Side-chain replacements in a minibinder against a bacterial four helix bundle protein

The target is a bacterial four helix bundle protein with the sequence: MTELELKERFKKFSIRIIKMVDSMPDTISGRAIGSQVVRSGTSPAANYRAACLGKSEKDFLNKLKMVEEELDETSHWLEVIMETGMLPENRVKPLYTECLELLKIIISSIVSTRKHLDCIK

The starting minibinder has the sequence: SEEEERRREARELIAIARAAARFLGEDPDDHGSQDLLDFAVQFLSRPENRQFLTDEEREFVEEHR

In silico complex, binder last:
Amino acid sequence: MTELELKERFKKFSIRIIKMVDSMPDTISGRAIGSQVVRSGTSPAANYRAACLGKSEKDFLNKLKMVEEELDETSHWLEVIMETGMLPENRVKPLYTECLELLKIIISSIVSTRKHLDCIK
Amino acid sequence: SEEEERRREARELIAIARAAARFLGEDPDDHGSQDLLDFAVQFLSRPENRQFLTDEEREFVEEHR
């Protein structure tokens, strides 16, 4: 998978998160959780793009770790949304699955980058 | 400082190990996730990294060695 393909995949994920949040209930918890998940779910796209523009491999690694944390947080909020019944599980589950796939890709990239940095030390 | 870097590394590696274990819970035959878990546990088991783990984190690492 190329950097360009992954950037596009993160952008599409951000758009799906935004559309999901716009469907959440207009309640205290719906607004609070919606605010958190829209932030955590859209930031990966921006931070991955920044990682690809990085000045060094160490900077790239640091940016990937930010993406990993944001995806992990997003997966937590998506679980909460499903478990509380705020949205139907069949609406959220595909987005949750994509979130976990993106997280796995990012973690694999982090490990590969760490191995390369350790090799040249 | 070296201590700060090692502490940060330990935090990062424990997060990777937990994520990999989560993926294996969903698919035990996920060899990629098993490789990620093995990588993280190997580093966390080193004495210089183990000192930065909580007792709960150390038990988690031992469980997956």
């Amino acid at each position: 998978m190329t950097e360009l393909e992954l950037k596009e995949r993160f952008k599409k994920f951000s758009i799906r998160i935004i559309k999901m949040v716009d469907s959440m209930p207009d309640t205290i918890s719906g607004r609070a959780i919606g605010s958190q998940v829209v932030r955590s779910g859209t930031s990966p796209a921006a931070n991955y793009r920044a990682a690809c523009l990085g000045k060094s491999e160490k900077d790239f690694l640091n940016k990937l770790k930010m993406v990993e944390e944001e995806l992990d947080e997003t997966s937590h909020w998506l679980e909460v949304i499903m478990e509380t019944g705020m949205l139907p599980e069949n609406r959220v589950k595909p987005l949750y699955t994509e979130c976990l796939e993106l997280l796995k890709i990012i973690i694999s990239s982090i490990v590969s980058t760490r191995k390369h940095l350790d090799c040249i030390k | 400082s070296e201590e700060e870097e090692r502490r940060r590394e330990a935090r990062e590696l424990i997060a990777i190990a937990r994520a990999a274990a989560r993926f294996l819970g969903e698919d035990p035959d996920d060899h990629g996730s098993q490789d990620l878990l093995d990588f993280a546990v190997q580093f966390l088991s080193r004495p210089e990294n183990r000192q930065f783990l909580t007792d709960e984190e150390r038990e988690f690492v031992e469980e997956h060695r």

All structures and outcomes below are predictions from a structural model, plausible but untested by experiment.

The first candidate changes binder Arg22 to His and is expected to reduce affinity. In the starting design, this arginine on the first helix forms a salt bridge with target Asp72 and a hydrogen bond with target Ser75. Histidine is shorter and mostly uncharged, so it probably cannot keep both, although the model gives no reliable placement for the candidate. The starting design remains the incumbent, the best design so far.

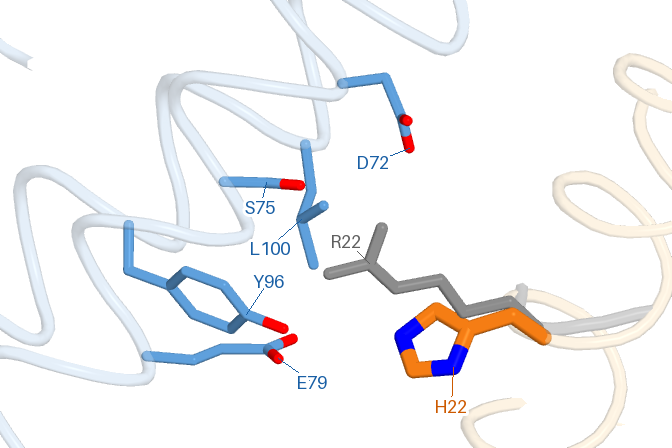
Binder Arg22 (gray) to His (orange), overlaid on the earlier pose, with target residues including Asp72 and Ser75 in blue. In every panel, a dashed line is a polar contact in that particular model; the text goes by what most predictions agree on, which may be fewer bonds.

Changing binder Phe23 to Arg is predicted to be deleterious. The phenylalanine, also on the first helix, lies against target Leu100, Leu103, Lys104 and Ile107. Where the arginine would settle is uncertain, but a positive charge seems poorly suited to a largely hydrophobic patch bordered by a lysine.

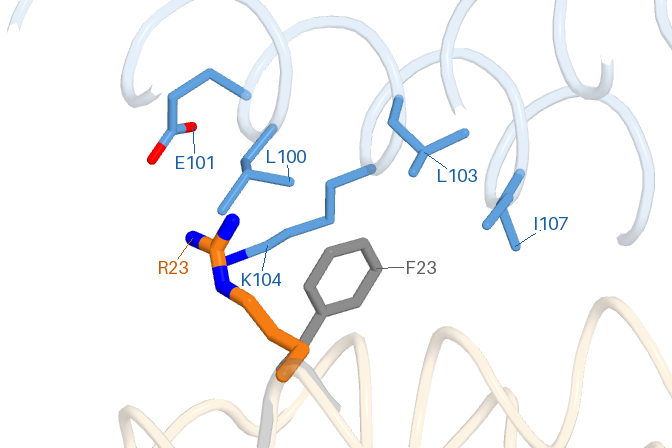
Binder Phe23 to Arg, overlaid on the earlier pose near target Leu100, Leu103, Lys104 and Ile107.

The next candidate combines binder Glu12 to Tyr, Arg22 to Leu and Phe39 to Tyr, and it ranks lower. In the incumbent, Glu12 on the first helix pairs with target Lys65 and Arg114, while Phe39 on the second rests against target Val111 and Lys115. The replacements remove two salt-bridging side chains and add a hydroxyl to a packing ring. With no dependable pose, the loss cannot be assigned among them.

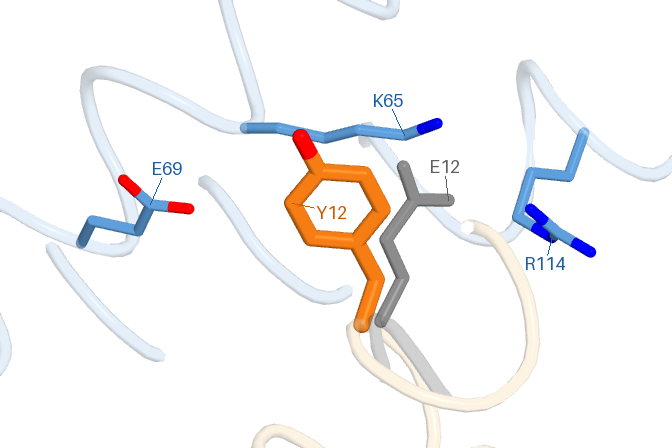
Binder Glu12 to Tyr, overlaid on the earlier pose near target Lys65, Glu69 and Arg114.

With Glu12 to Trp and Phe23 to Trp, the binder is less likely to bind, by the model. It gives up the charge that paired with target Lys65 and Arg114 and brings a larger ring to the patch around target Leu103. Either could be costly, and the new contacts are unresolved.

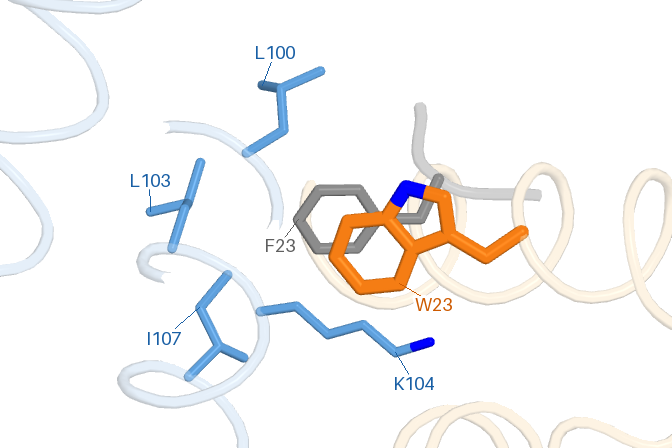
Binder Phe23 to Trp, with target Leu100, Leu103, Lys104 and Ile107.

Pairing binder Glu12 to Arg with Arg22 to Tyr is computed to be unfavorable. The first replacement reverses a charge beside target Lys65 and Arg114, and the second removes the positive partner of target Asp72. Poorer charge matching is a reasonable inference, though no trustworthy complex emerges to confirm it.

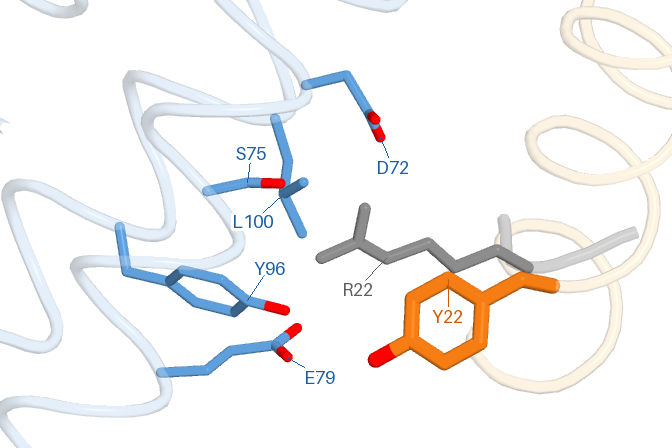
Binder Arg22 to Tyr, overlaid on the earlier pose near target Asp72, Ser75 and Tyr96.

A candidate carrying binder Arg22 to Trp, Phe23 to Ile and Phe39 to Ala ranks lower. Its position on the target is uncertain. Tryptophan cannot form the salt bridge to target Asp72, isoleucine presents a different shape to target Leu100 and Leu103, and alanine is probably too short to cover target Val111 and Lys115. Any of these may contribute.

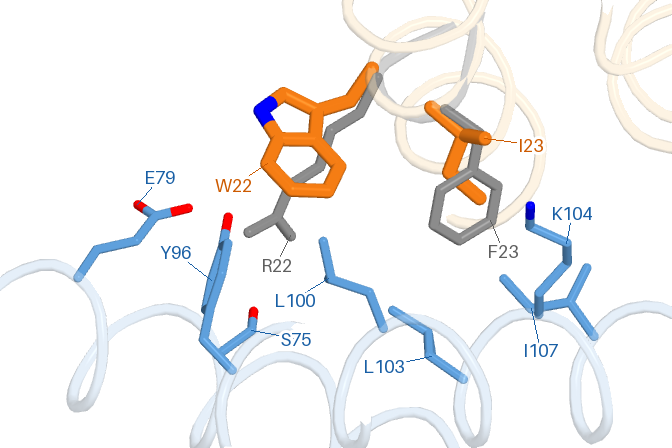
Binder Arg22 to Trp and Phe23 to Ile, overlaid on the earlier pose near target Ser75, Leu100 and Leu103.

On the binder's second helix, Leu36 to Phe is expected to reduce affinity. The leucine fits against target Ile107 and Val111. Phenylalanine is also hydrophobic, yet the model cannot place this candidate with confidence, suggesting that a larger, flat ring is the less suitable shape here.

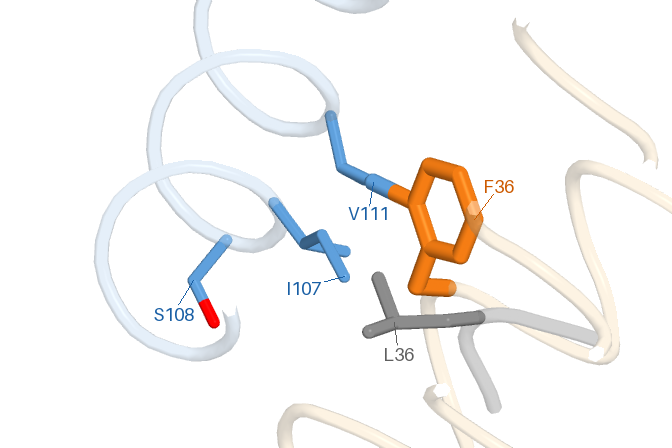
Binder Leu36 to Phe, with target Ile107, Ser108 and Val111.

On the binder's first helix, Leu13 to Met together with Ala21 to Val is predicted to be beneficial. Leu13 only grazes target Arg114, whereas the longer, more flexible methionine lies against it. Position 21 has no consistent contact before or after, so methionine is the likelier contributor, though it is not tested alone. The gain comes despite binder Arg8 now sitting near the like charge of target Lys65. This candidate becomes the incumbent.

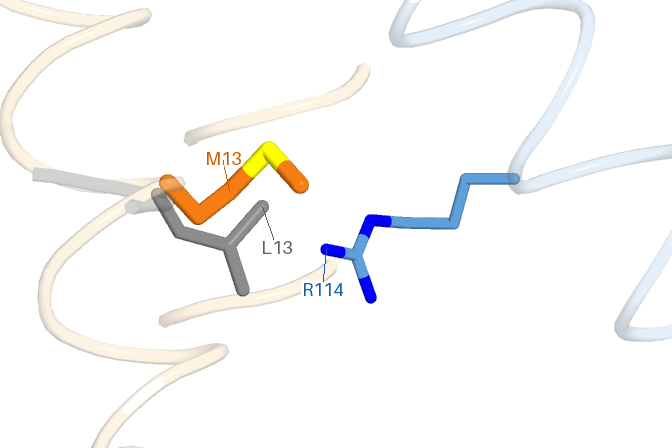
Binder Leu13 to Met, with target Arg114.

Changing binder Phe23 to Leu is expected to enhance affinity. In the incumbent, the ring touches target Leu103, Lys104 and Ile107, while leucine meets target Leu100 and Lys104. Elsewhere, binder Glu12 and Ile16 gain contact with target Ile110, and binder Ala19 with target Leu103. Binder Arg8 is no longer close to target Lys65, although binder Arg22 loses a hydrogen bond to target Tyr96. The smaller side chain may let the helix settle more snugly. Leu23 is carried forward.

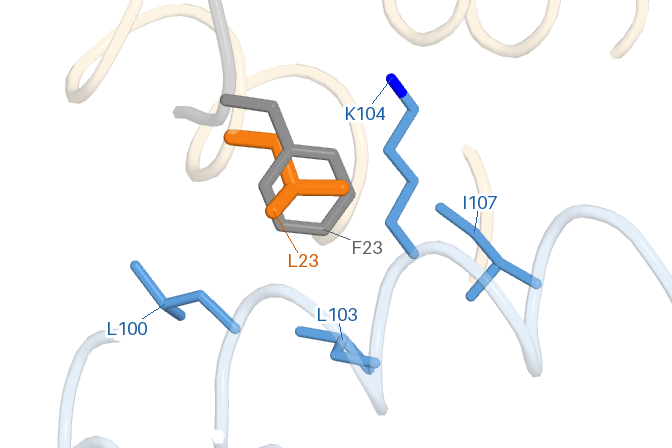
Binder Phe23 to Leu, with target Leu100, Leu103, Lys104 and Ile107.

Binder Ala19 to Leu is computed to be strongly unfavorable. The alanine's methyl group, on the first helix, already touches target Leu103 and Ile107. The candidate has no reliable pose, but the likely explanation is that this spot leaves too little room for leucine.

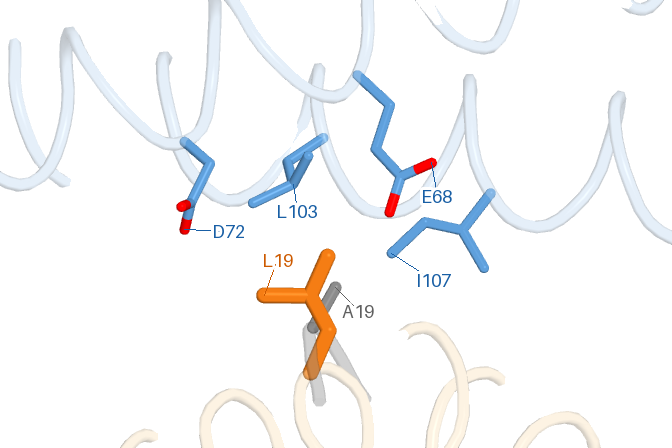
Binder Ala19 to Leu, with target Glu68, Asp72, Leu103 and Ile107.

As a single replacement, binder Glu12 to Tyr ranks far lower than the incumbent. The glutamate lies along target Lys65 and Ile110 and forms a salt bridge with target Arg114. Neutral tyrosine cannot supply that bridge, and in this sequence it apparently finds nothing to compensate, as the model settles on no convincing arrangement.

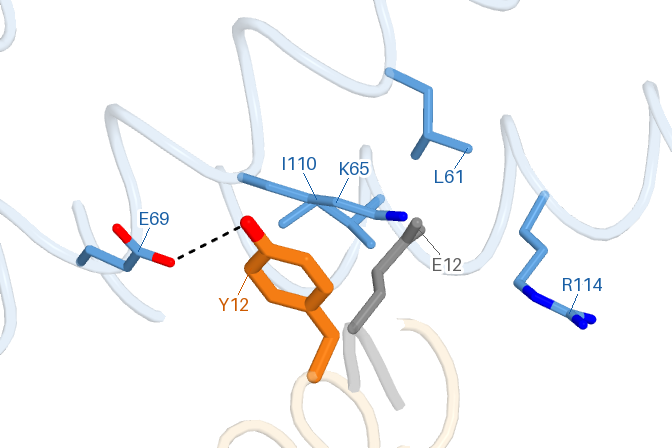
Binder Glu12 to Tyr, with target Lys65, Ile110 and Arg114.

With Glu9 to Lys, Leu23 to Ala and Phe43 to Tyr, the binder is much less likely to bind, by the model. Glu9, on the first helix, pairs with target Arg114 and Lys121, so lysine would invite repulsion. Alanine would probably shed packing against target Leu100 and Lys104. Phe43, on the second helix, only brushes target Arg114 and Asp118. The first two replacements are the stronger suspects, but none is isolated and the new geometry is uncertain.

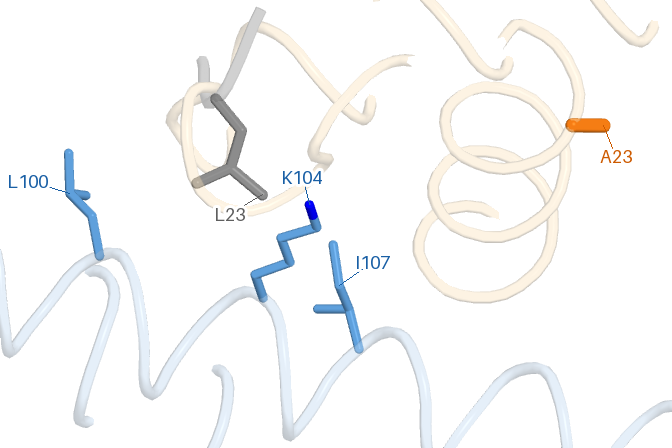
Binder Leu23 to Ala, overlaid on the earlier pose near target Leu100, Lys104 and Ile107.

Combining binder Arg22 to Glu, Leu23 to Arg and Glu26 to Asp is predicted to be highly deleterious. Arg22 forms salt bridges with target Asp72 and Glu79, both of which would tend to repel glutamate. Arginine at 23 brings charge toward target Leu100 and Lys104. Shortening Glu26 may cost its hydrogen bond to target Tyr96 and its contact with target Leu100. These are inferences from the incumbent, since the candidate cannot be placed reliably.

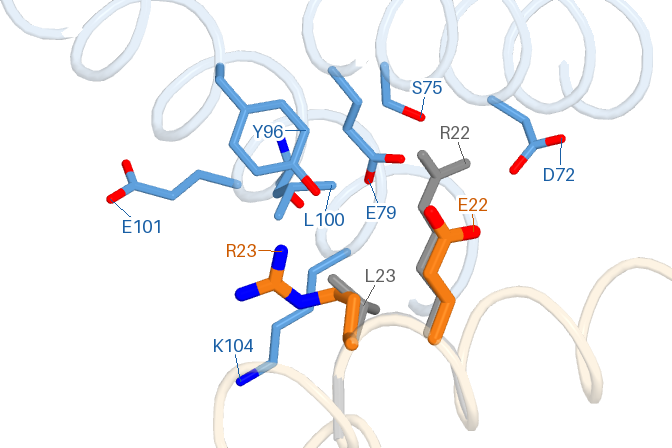
Binder Leu23 to Arg and Arg22 to Glu, overlaid on the earlier pose near target Asp72, Glu79, Leu100 and Lys104.

Binder Ile14 to Leu with Ala19 to Leu is expected to reduce affinity sharply. Ile14, on the first helix, makes no lasting contact with the target, and the candidate's pose is unresolved. Because Leu19 alone produces a large predicted loss, crowding against target Leu103 and Ile107 is again the simplest reading.

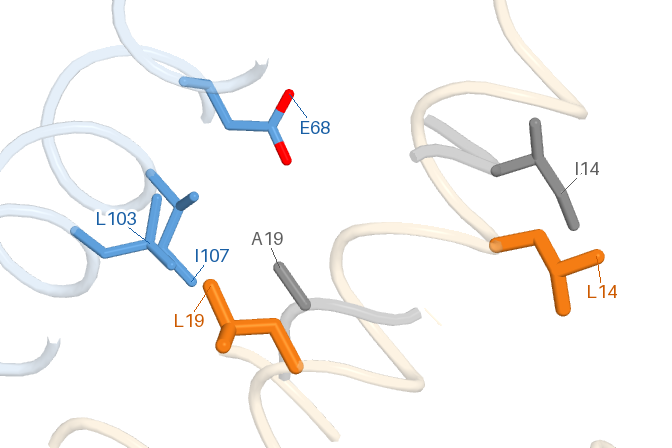
Binder Ala19 to Leu and Ile14 to Leu, with target Glu68, Leu103 and Ile107.

The next candidate combines binder Glu12 to Tyr, Gly25 to Ala and Phe39 to Trp, and it is expected to enhance affinity greatly. The binder shifts on the target. Tyr12 lies against target Lys65, giving up the glutamate's contacts with target Ile110 and Arg114. Trp39 covers target Val111 and Lys115, as phenylalanine did, but does not keep the contact with target Arg114. Ala25 has no persistent target contact, though alanine generally stabilizes a helix better than glycine.

In the shifted pose, binder Glu9 gains a salt bridge to target Lys65, binder Met13 reaches target Val111, and binder Ile16 trades target Ile110 for Glu68. Binder Ala19 loses contact with target Leu103, and binder Arg22 loses its bridge to target Asp72. Since Tyr12 alone ranks far lower, its effect seems to depend on its companions, perhaps because the two larger rings jointly support the new position. All three replacements pass into the new incumbent.

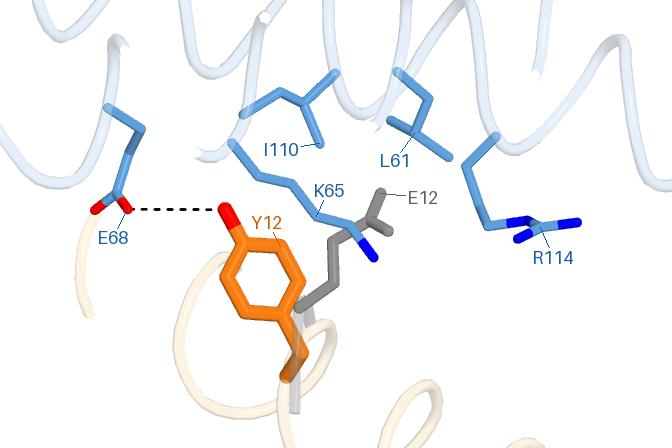
Binder Glu12 to Tyr, with target Leu61, Lys65, Glu68, Ile110 and Arg114.

Changing binder Tyr12 to Glu, Leu23 to Arg and Trp39 to Phe is computed to be very unfavorable. This undoes both recent aromatic replacements and puts a charge where leucine meets target Leu100, Leu103 and Lys104. No dependable pose results. Every candidate with Arg23 has ranked lower, but here its effect is mixed with that of the reversions.

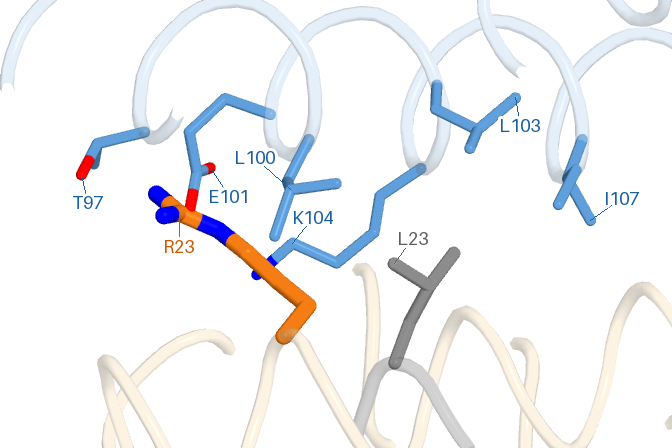
Binder Leu23 to Arg, overlaid on the earlier pose near target Leu100, Leu103 and Lys104.

With Met13 to Ile and Gln51 to Glu, the binder is far less likely to bind, by the model. Met13 spans target Val111 and Arg114, a reach that the shorter, branched isoleucine may lack. Gln51, on the third helix, has no regular contact with the target. That points toward position 13, although the new contacts are unknown and the added charge could also matter.

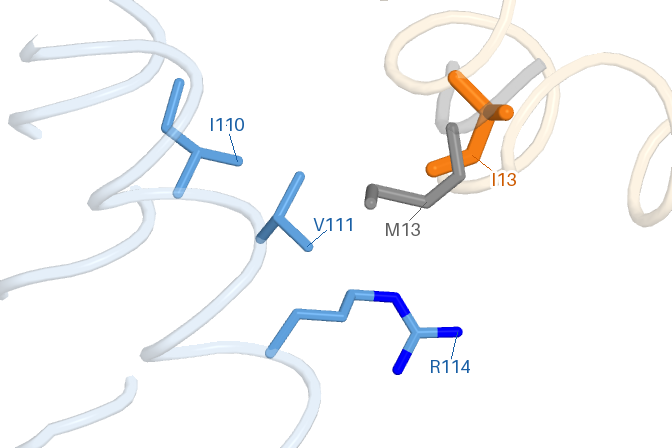
Binder Met13 to Ile, with target Ile110, Val111 and Arg114.

A candidate with just binder Tyr12 to Glu and Trp39 to Phe ranks far lower. Glu12 forms salt bridges with target Lys65 and Arg114, and Phe39 still meets target Val111 and Lys115. However, the pose shifts: binder Ile16 returns to target Ile110, and binder Ala19 touches target Leu103 and Ile107. Binder Glu9, Met13 and Ile16 lose their respective contacts with target Lys65, Val111 and Glu68. Because Ala25 is still present, it appears insufficient to explain the earlier gain. Restoring salt bridges at one position need not improve the interface as a whole.

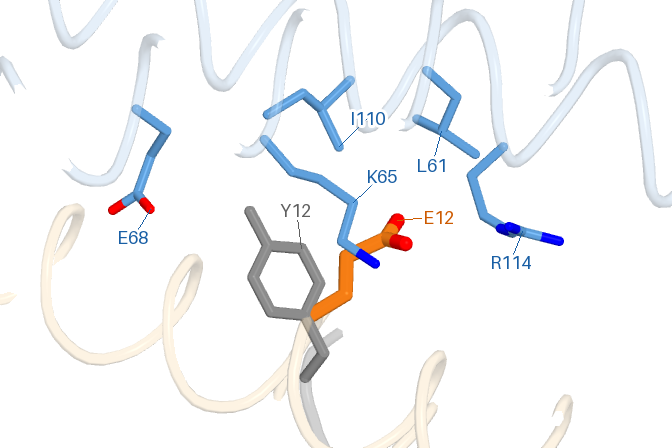
Binder Tyr12 to Glu, with target Lys65, Glu68, Ile110 and Arg114.

Binder Tyr12 to Phe, with the loop replacements Asp27 to Asn and Ser33 to Asp, is predicted to be deleterious. Phe12 keeps contact with target Lys65 and adds target Ile110. Asp33 forms a salt bridge with target Lys104, which serine hardly reached, but binder positions 27 and 30 lose their bridges to that lysine, along with their proximity to the like charge of target Glu101. Binder Ile16, Leu24 and Leu36 gain packing. These mixed changes do not clearly explain the result, and the incumbent stays.

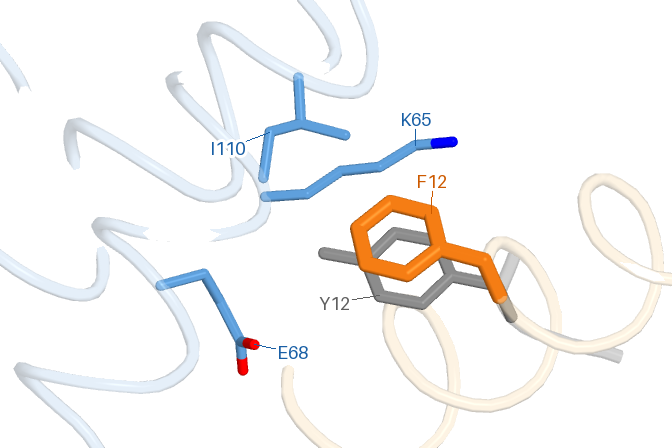
Binder Tyr12 to Phe, with target Lys65, Glu68 and Ile110.

The best design overall carries Glu12 to Tyr, Leu13 to Met, Ala21 to Val, Phe23 to Leu, Gly25 to Ala and Phe39 to Trp. It ranks far higher than the start, and its interface is predicted with confidence.

Its sequence is: SEEEERRREARYMIAIARAAVRLLAEDPDDHGSQDLLDWAVQFLSRPENRQFLTDEEREFVEEHR

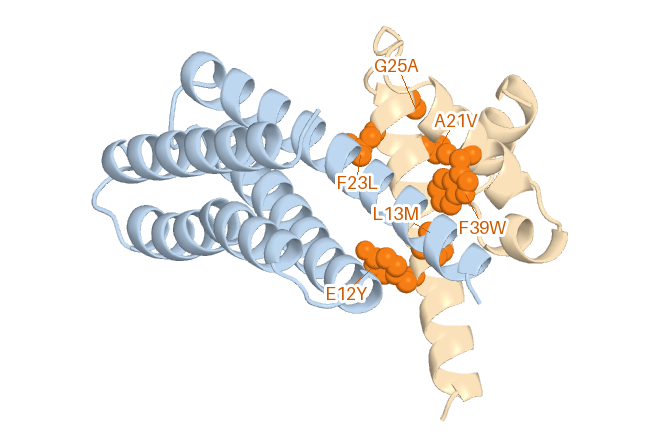
The final complex, with the target in pale blue, the binder in pale orange and side chains that differ from the start as orange spheres.

For this target, the predictions favor hydrophobic side chains of closely matched size along target Leu100, Leu103, Ile107 and Val111. On the binder, that means leucine at 23, isoleucine at 16, leucine at 36 and a flexible methionine at 13 that also reaches target Arg114. They favor binder Tyr12 against target Lys65 in combination with binder Trp39 against target Val111 and Lys115. Acidic binder residues flank this core, with Glu9 pairing with target Lys65 and Arg114, and Asp27 and Asp30 with target Lys104.

The predictions disfavor extra bulk at binder positions 19 and 36, arginine at 23, and Tyr12 introduced alone. Every candidate replacing binder Arg22 also ranks lower, although all precede the shift that removes its bridge to target Asp72. On weaker evidence from combined replacements, the predictions also advise against lysine at binder position 9, isoleucine at 13, and tryptophan, isoleucine or alanine at 23.